# Fitting a minibinder to a universal stress protein

This site poses a mixed chemical problem: exposed leucines and an isoleucine sit among serine, asparagine, histidines and charged side chains. A binder has to cover the greasy parts without stranding the polar groups it buries along the way.

The target is a nucleotide-binding UspA-family universal stress protein from Acidaminobacter: MRKMLLPIDSKTVPEKVISYLKDFVPEMNYEVTLLNVISADRVRNNNEAGVVYAVPPLDLETPSKEMLAGFEEKLRAAGIDAITTMTVTGDPAESIVKIAESGGFHMIMMCTHGMGAAKRLLIGSVTNKVVHHSSVPVFVIRE

The starting binder has 75 residues: MIEISRKEYDRIFEKAKAEGELLKEEDGLLYYELDNKVLIIPPPDSKYGPKELYIDIYDENDNLIQMLKVRKEDQ

Every structure and binding outcome here is computed, not measured. Each mutant is compared with the parent, meaning the best design so far. Edited positions belong to the binder.

## 1. D56N

Asp56, on binder strand 5, hydrogen-bonds to target Asn128 and His132 and rests against that histidine. The mutant is predicted to bind far more weakly than the parent. It has no reliable pose, so the charge may matter in this setting.

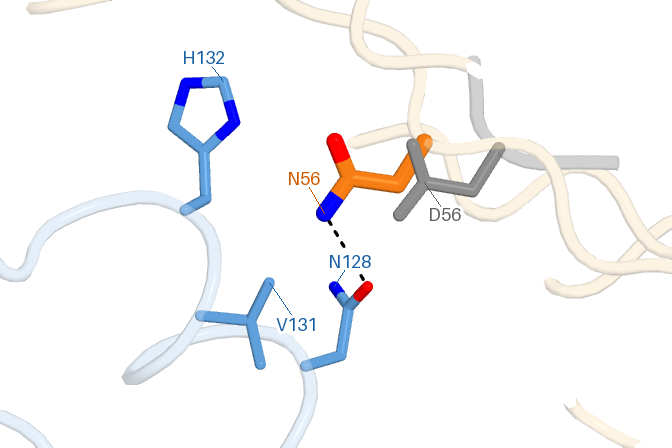
D56N beside target Asn128, Val131 and His132, with the old side chain gray, the new one orange and target residues blue. Dashes in these pictures mark polar contacts in a single prediction; only those that persist from model to model count as bonds in the text.

## 2. D56P

Proline replaces the same partner of target Asn128 and His132. Taken alone, this edit is expected to bind the target much less tightly. No dependable pose emerges. Proline cannot make those hydrogen bonds and probably disrupts the strand too.

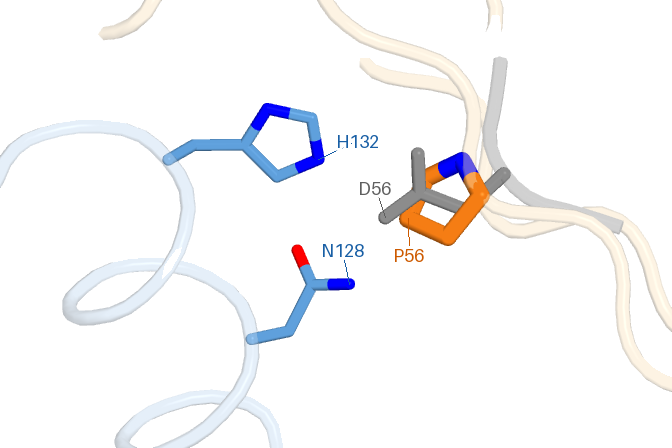
D56P overlaid on the parent's pose, near target Asn128 and His132.

## 3. F13L/P43L/E52D

Binder Phe13 (helix) and Pro43 (loop) make no lasting target contact, while loop residue Glu52 grazes target His132 and His133. For predicted binding, the edits are about neutral, and the parent stays. Asp52 only brushes His133 and neither leucine engages the target, so little changes at the interface.

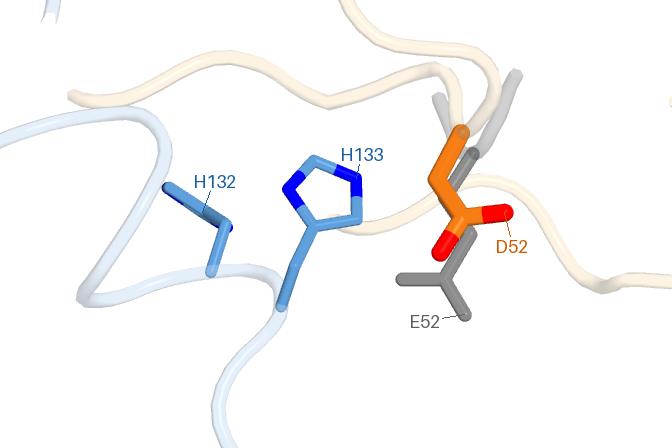
E52D near target His132 and His133.

## 4. P50F

Pro50, in a binder loop, rests on target His133. With P50F, predicted affinity rises, and this becomes the parent. Phe50 keeps His133 and reaches target Ala93 and Glu94, although binder Lys24 loses target Leu122. The larger ring plausibly covers more helical surface, and removing proline may also free the loop.

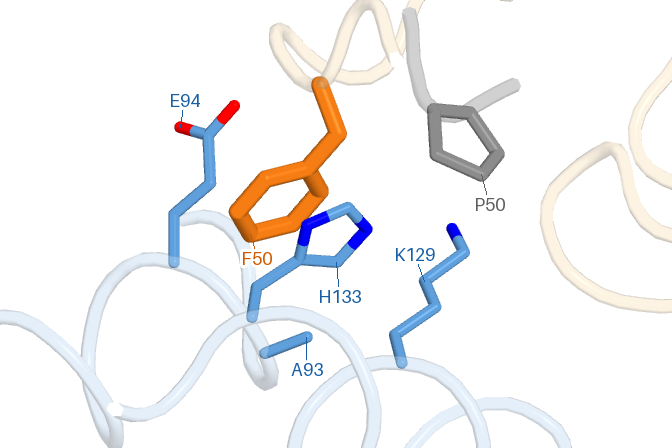
P50F with target Ala93, Glu94, Lys129 and His133.

## 5. L23I/K24R/D56S

Leu23 and Lys24, on binder strand 2, now lie against target Leu121, and Asp56 holds target Asn128 and His132. The substitutions sharply reduce predicted affinity and leave the pose uncertain. Serine may be too short to bridge both partners, but the other edits could contribute.

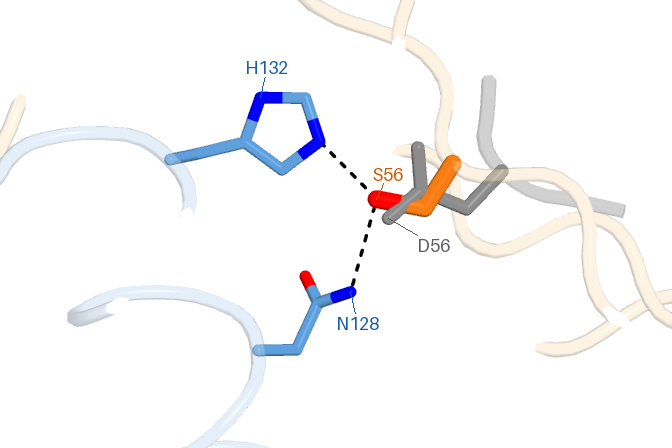
D56S near target Asn128 and His132.

## 6. L29R/G49K/D59K

Binder Leu29 sits on target Ser125, Asn128 and Lys129. The backbones of Gly49 and Asp59 hydrogen-bond to target Glu94 and Arg120, respectively. The mutant is modelled to associate far less readily, without a settled pose. Three added cations near the target's lysine and arginine could be repulsive, though no edit is isolated.

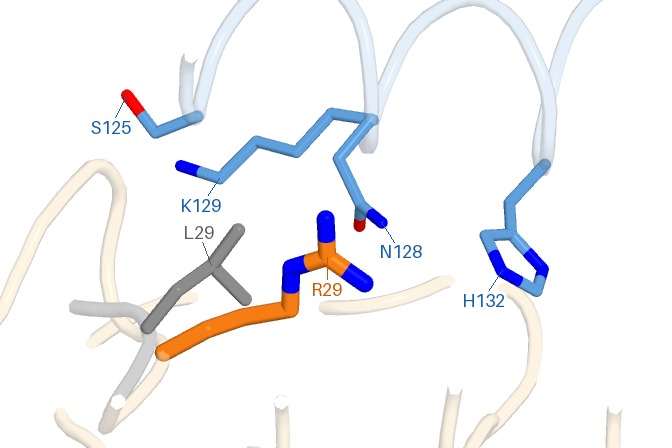
L29R overlaid on the parent's pose, with target Ser125, Asn128, Lys129 and His132.

## 7. D27N

Binder loop residue Asp27 hydrogen-bonds to and packs against target Ser125, bonds to Lys129 through its backbone, and lies near the like-charged target Asp41. The mutant is predicted to bind more weakly. Asn27 keeps both bonds and removes the charge pairing, but loses the packing. Perhaps the carboxylate's stronger bond to serine outweighs any repulsion.

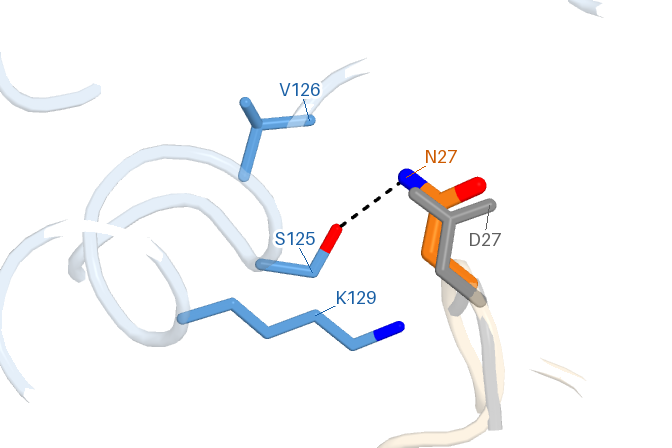
D27N with target Ser125, Val126 and Lys129.

## 8. F50M

Binder Phe50 covers target Ala93, Glu94 and His133. Taken alone, F50M is expected to bind about as tightly, so phenylalanine stays. Yet Met50 makes no persistent contact. The contacts don't explain this tie, which suggests that mutant 4 owes its gain to more than ring packing.

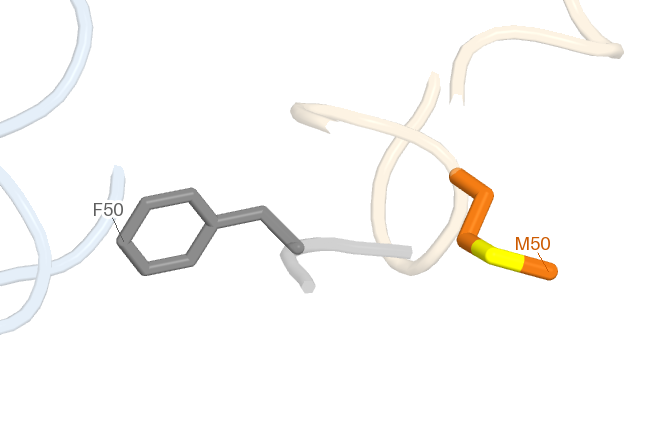
Close-up of F50M, with the parent overlaid on the mutant's pose.

## 9. E26S/D56K/M67H

On the binder's strands, Glu26 hydrogen-bonds to target Ser125, Asp56 bonds to Asn128 and His132, and Met67 leans on His132. For predicted binding, the combination is very harmful, and no trustworthy pose results. It disturbs two polar attachment points at once, either of which might account for the loss.

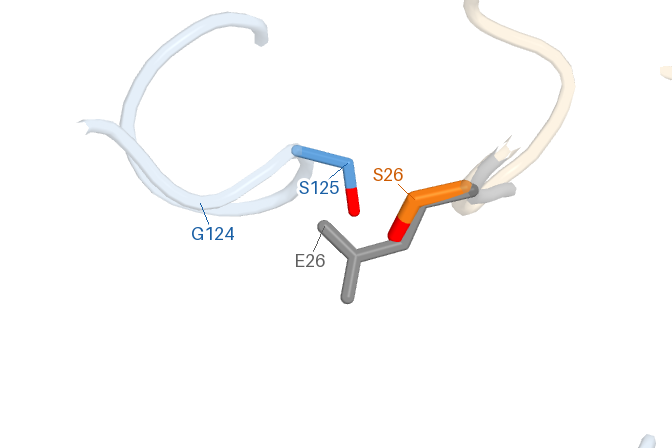
E26S overlaid on the parent's pose, near target Gly124 and Ser125.

## 10. E52D/D56N

Binder Glu52 only skims target His132 and His133, while Asp56 bonds to Asn128 and His132. With both edits, predicted affinity rises, giving a new parent. Asp52 now hydrogen-bonds to His133, and Asn56 keeps both partners. Binder Ile40 gains packing on Asn128, while Tyr54 loses its bond there and gains packing on His133.

Compare mutant 1, where D56N is very costly, and mutant 3, where E52D is part of a neutral set. Context evidently matters: Asp52, Phe50 or both may let the amide work.

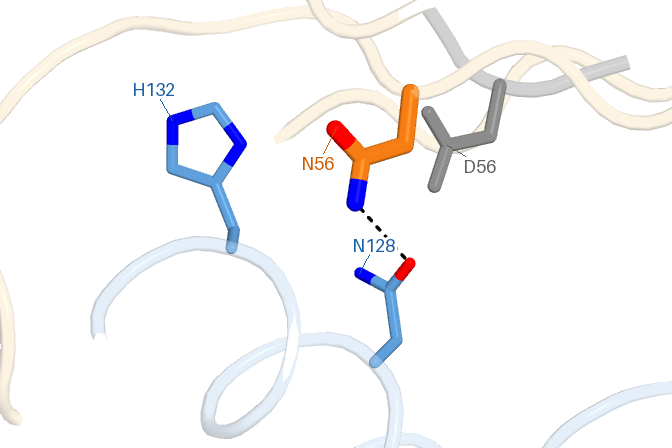
D56N with target Asn128 and His132.

## 11. V38A/Y54W/Y58F

On the binder's sheet, Val38 touches target Leu122, Tyr54 lies on His132 and His133, and Tyr58 packs on Ile123 and bonds to Asn128. The substitutions enhance predicted affinity and are all carried forward.

Trp54 spans target Asn128, Lys129 and both histidines, Phe58 packs on Ile123 and Asn128, and Ala38 meets Arg120. Binder Tyr31 gains a bond to Asn128, though some contacts elsewhere disappear. The broad indole is an appealing explanation, but the three edits share the credit.

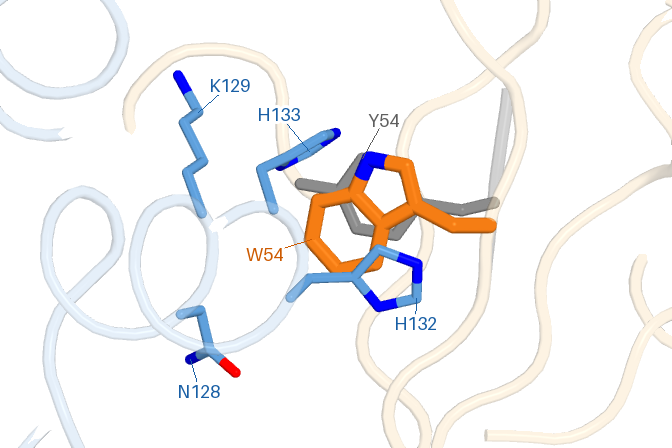
Y54W with target Asn128, Lys129, His132 and His133.

## 12. F13L/P42S/P43L

Binder Phe13 in the helix, Pro42 on strand 4 and Pro43 in the following loop all lack steady target contacts. The mutant is modelled to associate more readily and becomes the parent. The replacements make no steady contacts either, so any benefit is presumably indirect, perhaps through the binder's shape. F13L and P43L also appear in neutral mutant 3, but the different parent prevents crediting P42S alone.

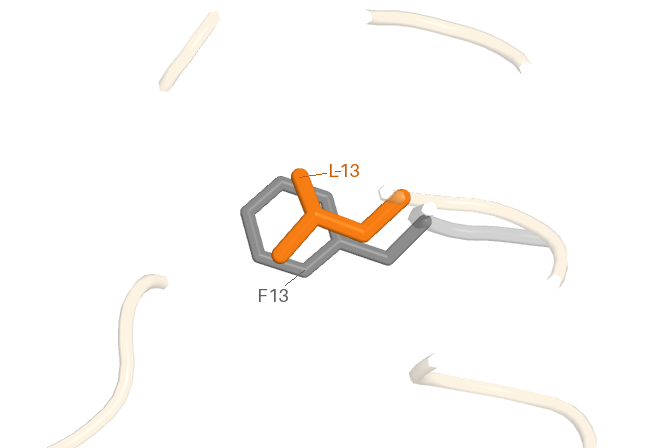
Close-up of F13L in the binder.

## 13. A38V/F50P/D52E

Binder Ala38 touches target Arg120, Phe50 covers Ala93, Glu94, Val97 and His133, and Asp52 bonds to His133. Restoring these three starting residues is predicted to weaken binding greatly. The pose becomes unreliable. As in mutant 1, Asn56 is left with Pro50 and Glu52, consistent with its needing support from that loop.

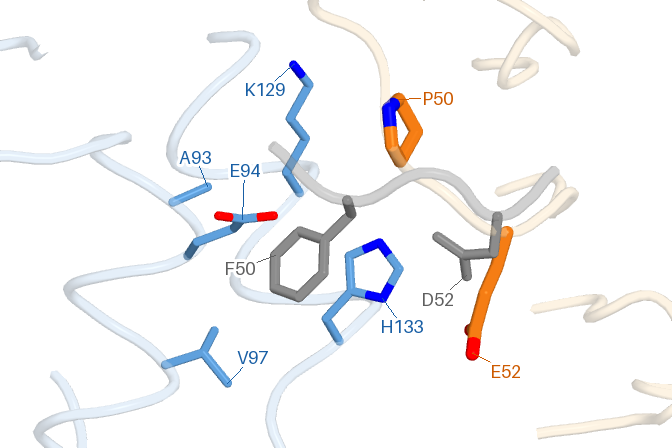
F50P and D52E with target Ala93, Glu94, Val97, Lys129 and His133.

## 14. A38P/D52E/D62Y

Again, binder Ala38 contacts target Arg120 and Asp52 holds His133. Loop residue Asp62 forms a salt bridge with Arg120, bonds to the Leu121 backbone, and uses its own backbone to bond to Arg142. This mutant is expected to bind much less tightly, with no convincing pose. A strand proline, a longer acid and a lost salt bridge are all plausible causes.

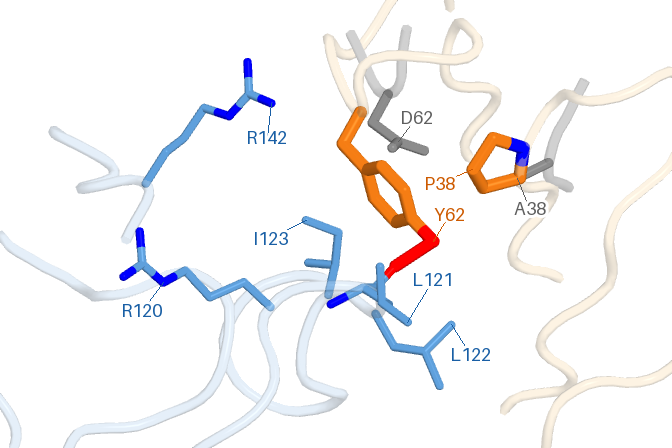
D62Y and A38P with target Arg120, Leu121, Leu122, Ile123 and Arg142.

## 15. D62A

This edit alone removes the binder carboxylate that engages target Arg120 and the Leu121 backbone. For predicted binding, it is harmful. Ala62 packs on Leu121 and keeps the backbone bond to Arg142, but that apparently cannot replace the salt bridge and side-chain hydrogen bond.

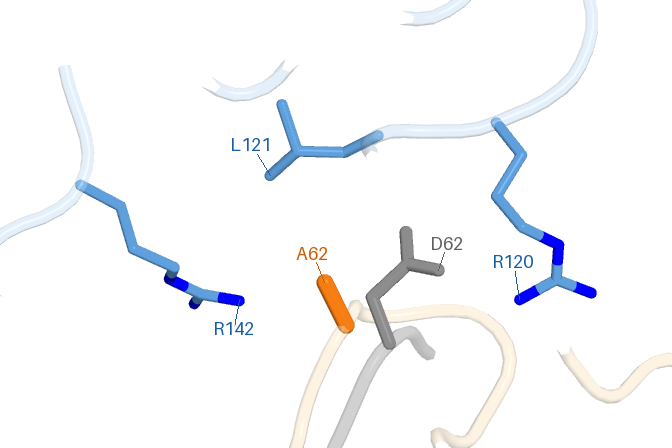
D62A with target Arg120, Leu121 and Arg142.

## 16. D52A/E60W

Binder Asp52 bonds to and packs on target His133, while loop residue Glu60 just brushes Arg120. With these edits, predicted affinity falls steeply and the pose is unresolved. Losing the histidine bond would fit mutants 13 and 14, although the bulky tryptophan may also interfere.

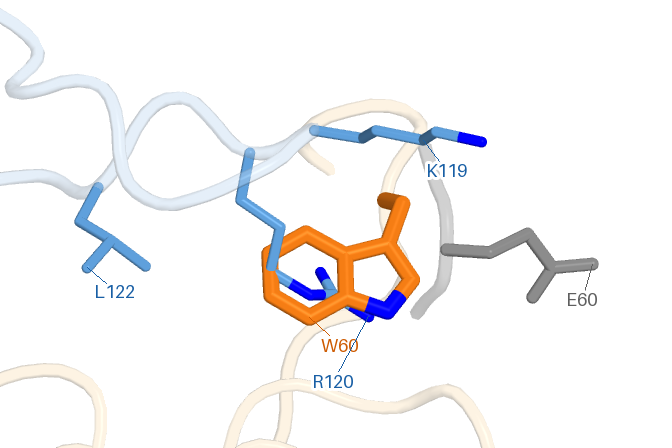
E60W overlaid on the parent's pose, near target Lys119, Arg120 and Leu122.

## 17. L23K

Binder Leu23 nestles against target Ala117 and Leu122. The substitution greatly reduces predicted affinity. Lys23 loses that packing and sits close to target Lys119, so it likely trades a hydrophobic contact for repulsion. Binder Ala38 also loses its contact with Arg120.

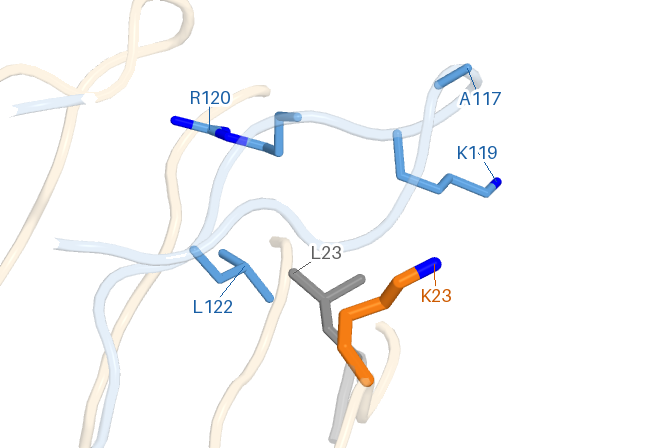
L23K with target Ala117, Lys119, Arg120 and Leu122.

## 18. K24L/E33M/K37F

Binder Lys24 rests on target Met115, Glu33 on strand 3 forms a salt bridge with Arg120, and Lys37 grazes that arginine. The mutant is modelled to associate far less readily. Leu24 keeps Met115, Met33 touches Arg120 without the salt bridge, and Phe37 hardly engages. Binder Leu23 and Tyr31 both lose target Leu122. Lost charge pairing and shifted packing could each contribute.

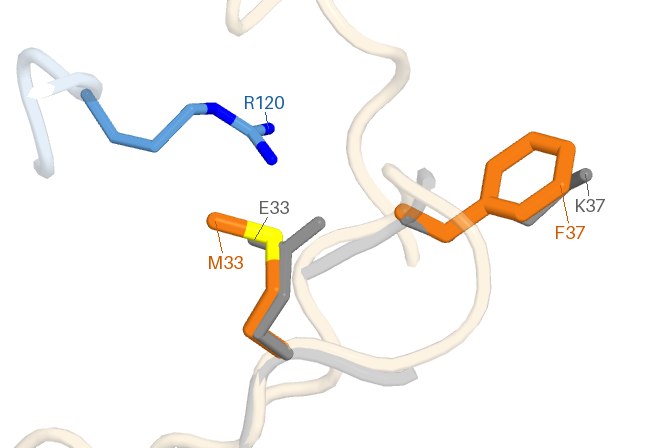
E33M and K37F near target Arg120.

## What this target wants

The best design is mutant 12, with a confidently modelled interface and far stronger predicted binding than the start. It carries F13L/V38A/P42S/P43L/P50F/E52D/Y54W/D56N/Y58F.

Its sequence is: MIEISRKEYDRILEKAKAEGELLKEEDGLLYYELDNKALIISLPDSKYGFKDLWINIFDENDNLIQMLKVRKEDQ

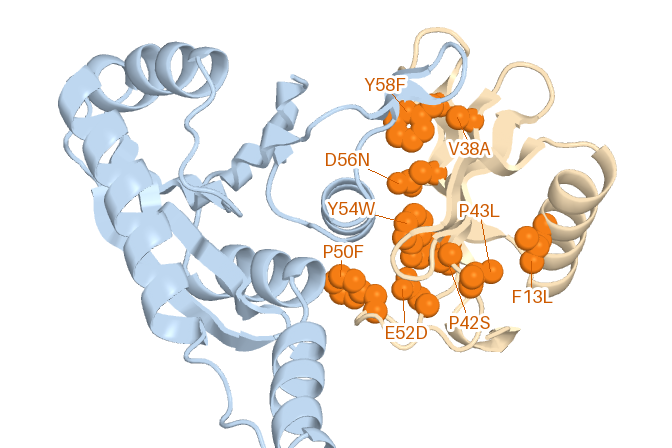
The final complex, with the target pale blue, the binder pale orange and side chains changed from the start as orange spheres.

Along the target's Asn128 to His133 stretch, the predictions favor a broad aromatic at binder position 54, flanked by short polar residues: Asp52 for His133, and Asn56 for Asn128 and His132. Treat these as a set, since Asn56 is favorable only alongside Asp52 and Phe50. At position 50, phenylalanine outdoes proline, and methionine scores similarly to phenylalanine in the one setting tried.

Around target Ala117, Leu122 and Ile123, the favored design uses nonpolar contacts from binder Leu23, Tyr31 and Phe58. The predictions also favor acids at the polar spots: Asp27 at target Ser125, and Asp62 and probably Glu33 at Arg120.

They argue against new positive charge near the target's lysines and arginines, proline in the contacting strands, and trading salt bridges for hydrophobic bulk. Positions away from the interface deserve a look too, since they can shift predicted binding without touching the target.